User: The target is alkylmercury lyase from Sinomonas: MRFPPTIHVLYIEDCPNWEGALRLARDAAWSAGAAEVDVLATEVSTPQQAAQLGFAGSPTILVAGRDPFPGVRSPALKCRVFQTSGGPSGLPDRGQLVQAIRTAIAA

The starting nanobody, numbered sequentially, is: EVQLVESGGGLVQAGGSLRLFCAASGFTVSRYWMAWLRQAPGKRREWVALIITDGDTHYADSVKDRFTISRDNAKNTVSLQMNSLKPEDTAIYFCARWDDGGPSLWGQGTQVTVSS

A model of the two together, with the target as the first chain:
Amino acid sequence: MRFPPTIHVLYIEDCPNWEGALRLARDAAWSAGAAEVDVLATEVSTPQQAAQLGFAGSPTILVAGRDPFPGVRSPALKCRVFQTSGGPSGLPDRGQLVQAIRTAIAA
Amino acid sequence: EVQLVESGGGLVQAGGSLRLFCAASGFTVSRYWMAWLRQAPGKRREWVALIITDGDTHYADSVKDRFTISRDNAKNTVSLQMNSLKPEDTAIYFCARWDDGGPSLWGQGTQVTVSS
Repeated sequence: MRFPPTIHVLYIEDCPNWEGALRLARDAAWSAGAAEVDVLATEVSTPQQAAQLGFAGSPTILVAGRDPFPGVRSPALKCRVFQTSGGPSGLPDRGQLVQAIRTAIAA
Repeated sequence: EVQLVESGGGLVQAGGSLRLFCAASGFTVSRYWMAWLRQAPGKRREWVALIITDGDTHYADSVKDRFTISRDNAKNTVSLQMNSLKPEDTAIYFCARWDDGGPSLWGQGTQVTVSS
């Protein structure tokens, strides 16, 4: 790979989980061996912007432009609930995110 | 000072109903994900119901369609309506504030006992 993959966190300010998503993304990148990856954050303010960016609720975490957590996508400016083995969560499973980043590096 | 106080627990016969209340002080409940958890004797504390900041609700499979979580922003309270109660619902019920990693603040709990 010529560049490490970009990780992009899309969020709305009123949802509480976006700062945690940034921390999770940076930790997952480090664990995946991509410690120098850029983790970018973009606030989504309109449904039009949400559609253009591929927003699926706050937070949306894109690894190399793709959301590794397929589920019910909505362009609505709403909070996202991830289903994990421990129940509902405001953040996705860390191990799945690490694996998504590793897969992107290998490509 | 941040505090959660649960109330409304008691003894009820199977098939009955009970409503729990959670009063919050020191923060605004509508700005946080709020949950009910329960702990049965000898078991780990488990998630029961969740209300998130936009008002959407989520339930554990064991209580779905029987329990309803709701929020009263004017009173700064969260409540849990429990219908069709079963003996296995016997537990201490806790109101919790949910942070990034899950519930992080809860009260002392209120006992619910469902007799057969």

All structures and outcomes here are computed predictions, untested by experiment.

In round one, do W33A, D56N and H58Y tighten or loosen the modelled complex?

Model: They loosen it greatly, leaving no reliable pose. In the starting binder, Trp33 of CDR1 lies against target Pro16, Val81, Ser89 and Gly90. In CDR2, Asp56 forms a salt bridge with target Lys78, and His58 touches Val81. Losing the large ring or the charge could hurt, but neither is isolated.

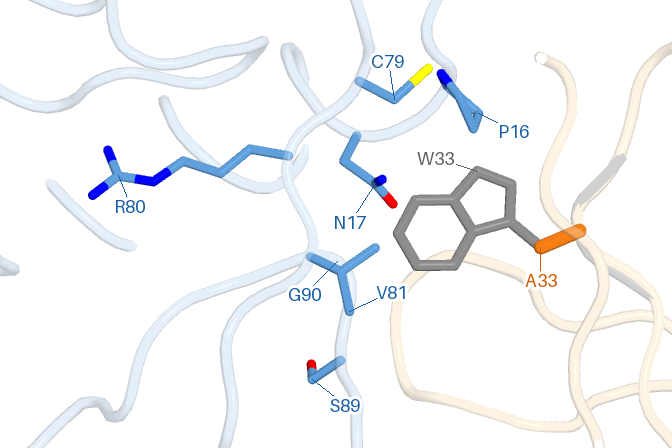
W33A overlaid on the baseline pose near Pro16 and Val81, with the old side chain gray, the new orange and target residues blue. In every panel, a dashed line is a polar contact in that particular model; the text follows the consensus of the predictions, so the two can differ.

User: Is L50S, I52Y and D100S predicted to be better, worse or a tie?

Model: Far worse, with no dependable placement. The binder's Leu50 and Ile52 cover target Pro88 and Val81, while Asp100 in CDR3 pairs with target Arg23 and touches Leu91. Serines offer less surface and no charge, and tyrosine may crowd its site.

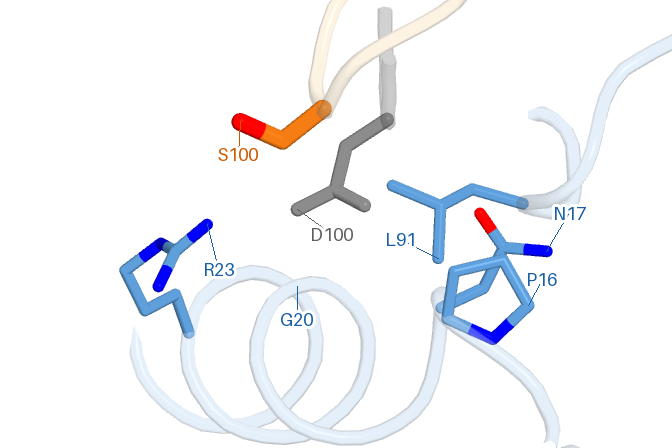
D100S overlaid on the baseline pose near target Arg23 and Leu91.

User: How do T53Y, D54Q and D56Y change predicted binding?

Model: They erode it, and the pose becomes uncertain. In the baseline's CDR2, Thr53 rests on target Pro16 and Asp54 grazes Lys78 and Cys79. The changes add bulk and remove negative charge beside that lysine, including the binder's Asp56 salt bridge; either could matter.

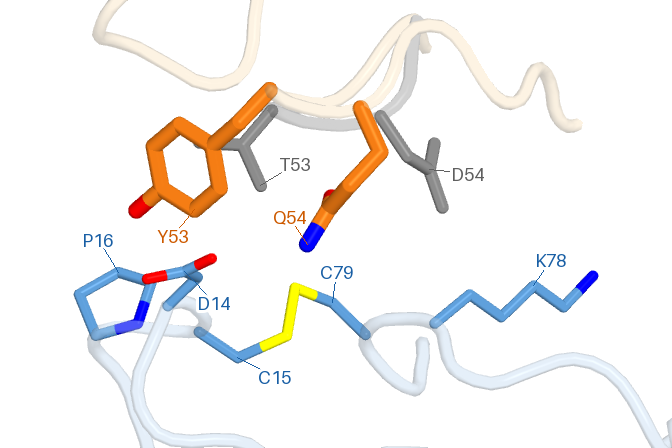
T53Y and D54Q near target Pro16, Lys78 and Cys79.

User: Do I52L and D54T tighten or loosen the modelled complex?

Model: They loosen it, and no clear pose emerges. Leucine branches differently from the binder's Ile52 and may fit target Val81 less well, while threonine removes a charge near target Lys78.

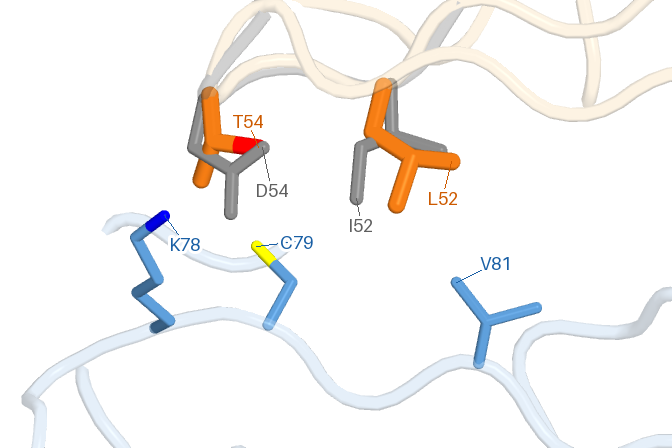
I52L and D54T overlaid on the baseline pose near target Lys78, Cys79 and Val81.

User: How would you tag the prediction for I52V, H58Y and D100N?

Model: Better, so this becomes the baseline. The smaller Val52 only brushes target Cys79 and Val81, while Tyr58 keeps the Val81 contact. Asn100 trades the salt bridge with target Arg23 for a backbone hydrogen bond to Asn17, still touching Leu91.

Elsewhere, the binder's Trp33 reaches target Cys79, Thr53 bonds to the target's Asp14 backbone, and Asp54 settles against Lys78. This suggests a closer fit, though no single change can take the credit.

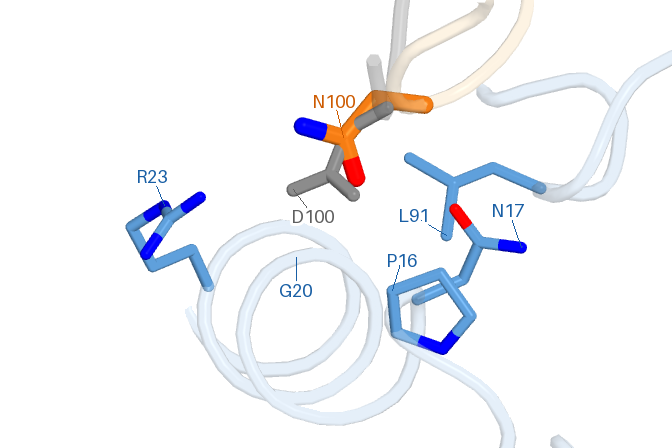
D100N near target Asn17, Arg23 and Leu91.

User: What do N100M and G101A do to predicted binding?

Model: They erode it sharply, with no trustworthy pose. Methionine replaces the binder's small polar Asn100 beside target Asn17 and Leu91, perhaps fitting poorly. Alanine may stiffen CDR3 where Gly101 skims target Pro88, Ser89 and Gly90.

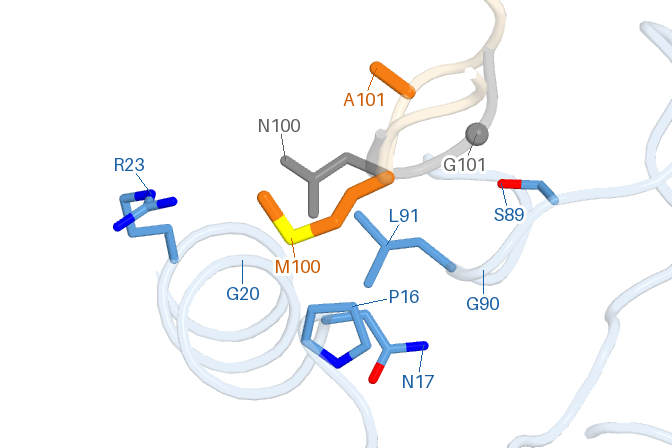
N100M and G101A near target Asn17, Gly90 and Leu91.

User: Is the modelled complex tighter or looser with L50R and N100L?

Model: Much looser, with no convincing placement. Arginine brings a long, charged chain to where the binder's Leu50 covers nonpolar target Pro88, and leucine removes the amide near target Asn17. Either could be responsible.

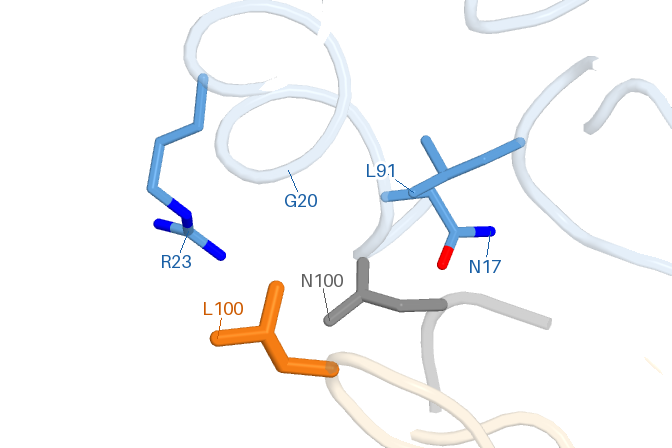
N100L overlaid on the baseline pose near target Asn17 and Leu91.

User: Better, worse or a tie in the model: T53K with G101L?

Model: Far worse, and the pose is unresolved. The binder's short Thr53 hydrogen-bonds to the backbone of target Asp14, a geometry lysine probably cannot reproduce. Leucine also adds considerable bulk to CDR3.

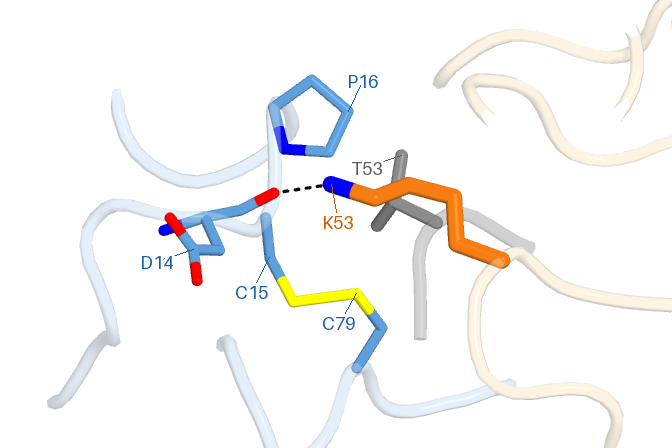
T53K near target Asp14 and Pro16.

User: How does D99E affect predicted binding?

Model: It boosts binding and joins the baseline. Neither aspartate nor glutamate at this CDR3 position touches the target consistently, and the binder's Asn100 loses its bond to target Asn17. The contacts do not explain the gain.

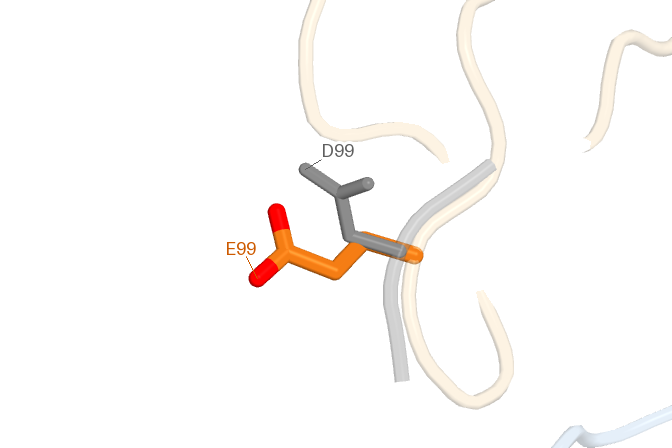
D99E, with no target residue close enough to be drawn.

User: Do Y58F, W98E and G101E tighten or loosen the modelled complex?

Model: They loosen it greatly, leaving no credible pose. The baseline's Trp98 hydrogen-bonds to the backbone of target Pro88, and glutamate cannot replace that donor. Two added negative charges may also suit this uncharged stretch poorly, while the binder's Tyr58 loses its hydroxyl by target Val81.

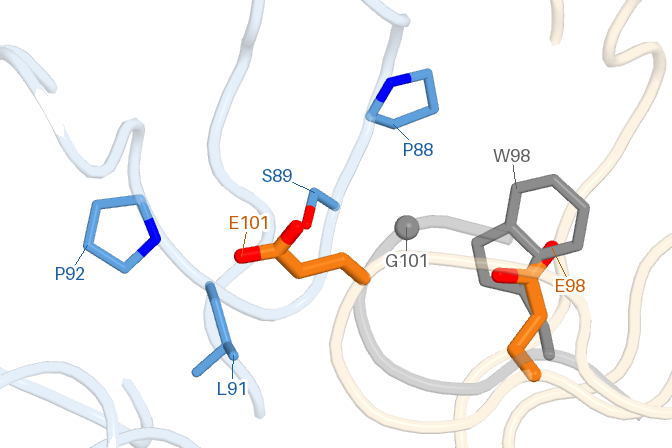
W98E and G101E near target Pro88, Ser89 and Leu91.

User: Which predicted tag fits V52I, D54N and W98Y?

Model: Roughly a tie, so the baseline stays. Tyr98 preserves the bond to target Pro88, and the binder's Gly101 gains a backbone bond with target Gly90. Ile52 only grazes target Cys79, and Asn54 gives up aspartate's packing on Lys78 and Cys79 and its bond to the Cys79 backbone. The binder also loses Thr53's bond to Asp14 and Asn100's contact with Leu91, so the tie is hard to explain from contacts.

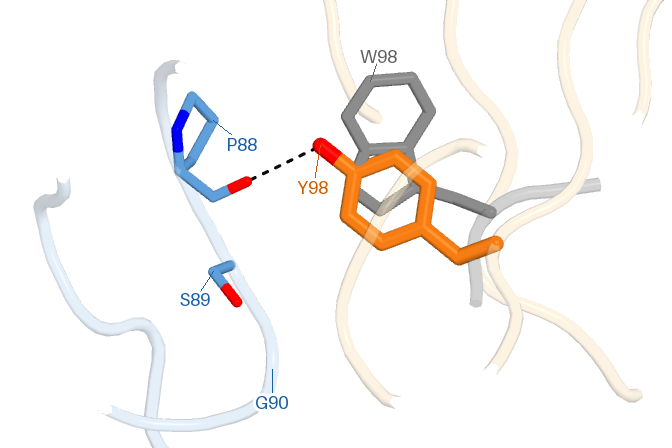
W98Y near target Pro88, Ser89 and Gly90.

User: How do R31S and Y58F change predicted binding?

Model: They erode it severely. Position 31 in CDR1 makes no lasting contact before or after, and Phe58 still meets target Val81. However, the binder loses contacts from Asp54 to target Cys79, Trp98 to Pro88 and Asn100 to Leu91. The binder may shift, but which change drives that is unclear.

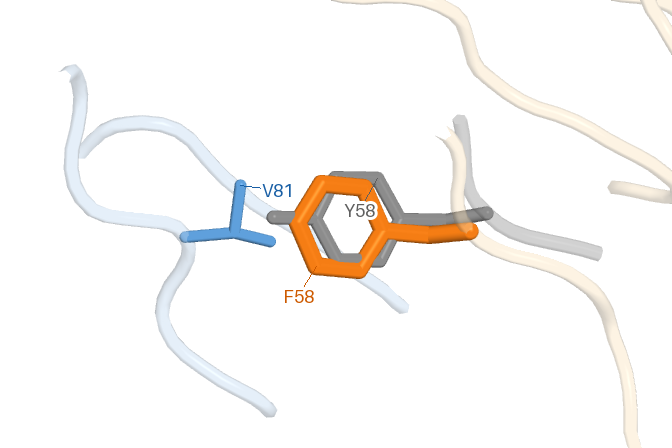
Y58F beside target Val81.

User: Do D54G, Y58L and G101V tighten or loosen the modelled complex?

Model: Neither; it is about unchanged, and the baseline stands. Gly54 retains only a faint touch on target Cys79, Leu58 moves from target Val81 to Pro88, and Val101 reaches target Leu91. The binder's Val52 now presses on Cys79 and Asn100 regains its Asn17 bond, while Trp98 loses its Pro88 bond. Gains and losses may cancel.

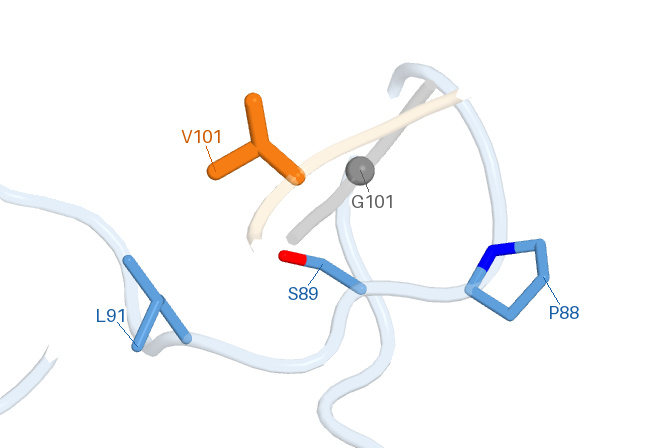
G101V near target Pro88, Ser89 and Leu91.

User: Is T53Q with Y58R predicted to be better, worse or a tie?

Model: Far worse, without a reliable pose. Glutamine may be too long to keep the binder's Thr53 bond to target Asp14, and arginine puts charge where Tyr58 covers the hydrophobic target Val81.

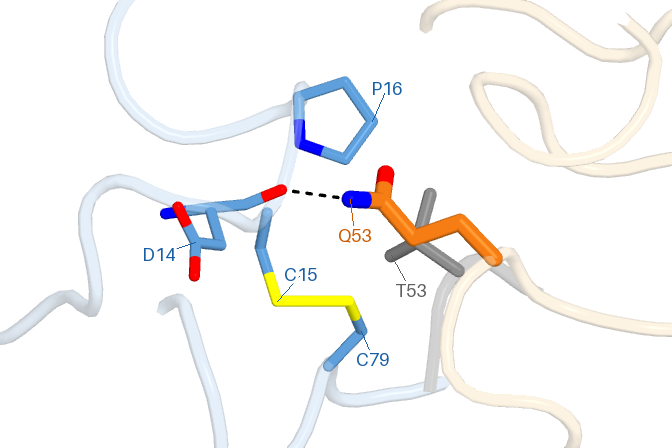
T53Q near target Asp14 and Pro16.

User: What does W33M do to predicted binding?

Model: It erodes binding drastically, and no firm pose remains. The binder's Trp33 spans target Pro16, Cys79, Val81, Ser89 and Gly90. Methionine is hydrophobic too, so this lone change suggests the broad, rigid ring matters.

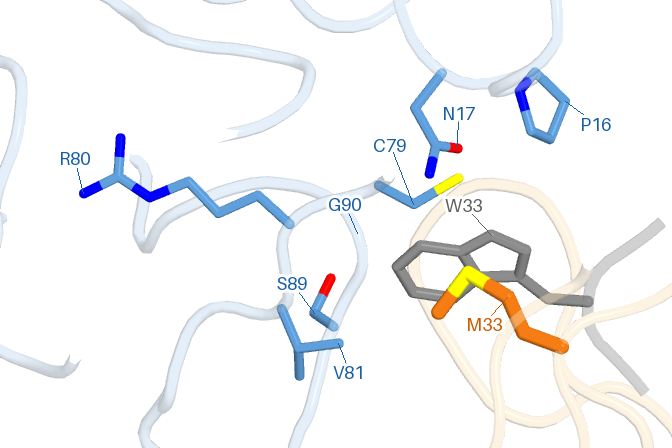
W33M among target Pro16, Cys79, Val81 and Gly90.

User: Do R31H and G101T tighten or loosen the modelled complex?

Model: They tighten it, and both enter the baseline. His31 lightly touches target Pro16, where arginine made no stable contact. Thr101 rests on target Leu91, whereas glycine only skimmed Gly86, Pro88 and Ser89. The binder's Asn100 recovers its bond to Asn17, and Trp98 loses its bond to Pro88. A small branched side chain plausibly suits Leu91, but His31 may contribute too.

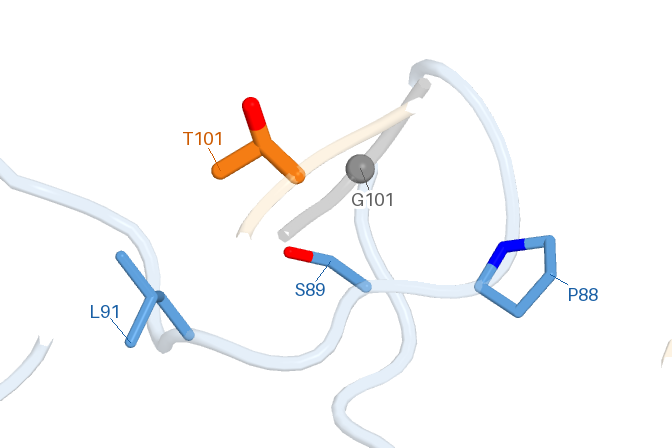
G101T near target Pro88, Ser89 and Leu91.

User: And the predicted tag for W33S?

Model: Far worse, with no dependable pose. The baseline's Trp33 now touches target Arg80 as well as its earlier partners, and tiny, polar serine probably leaves that surface uncovered.

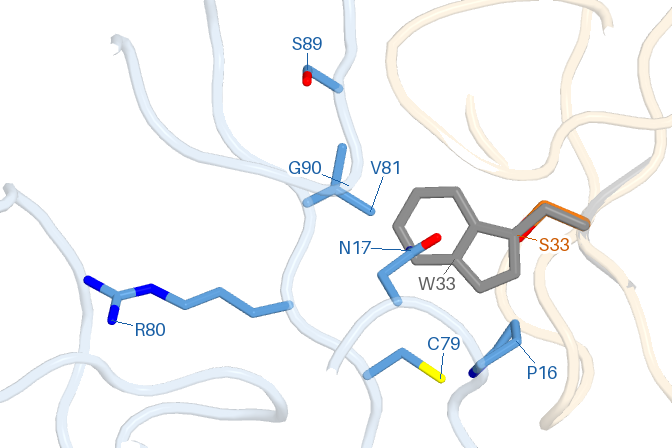
W33S overlaid on the baseline pose near target Pro16, Arg80 and Val81.

User: Which design is best overall, and what does this target want?

Model: The best carries R31H, I52V, H58Y, D99E, D100N and G101T. It is predicted to be far better than the start, with moderate confidence in its interface: EVQLVESGGGLVQAGGSLRLFCAASGFTVSHYWMAWLRQAPGKRREWVALIVTDGDTYYADSVKDRFTISRDNAKNTVSLQMNSLKPEDTAIYFCARWENTGPSLWGQGTQVTVSS

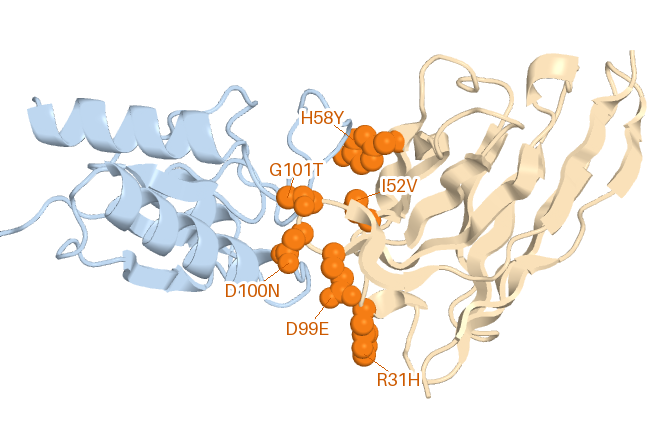
The final complex, with the target pale blue, the binder pale orange and side chains differing from the start as orange spheres.

The predictions most clearly favor tryptophan at binder position 33, bridging the target's loops around Pro16, Val81 and Gly90. They also favor hydrophobic cover for target Pro88 from framework Trp47, Leu50 and Trp98, with Val52 on Cys79 and Tyr58 on Val81.

The favored polar contacts use short side chains: the binder's Thr53 to the target's Asp14 backbone, Asp54 to the Cys79 backbone and Asp56 to Lys78, although position 54 varies in designs that tie. In CDR3, Asn100 makes backbone bonds with target Asn17 and Gly90 and joins Thr101 against Leu91. Glu99 is favored for no visible reason.

Avoid shrinking the binder's Trp33. Less certainly, since these come only in combinations, avoid long side chains at 53, greasy ones at 100, phenylalanine at 58, and charges facing target Val81 or Pro88.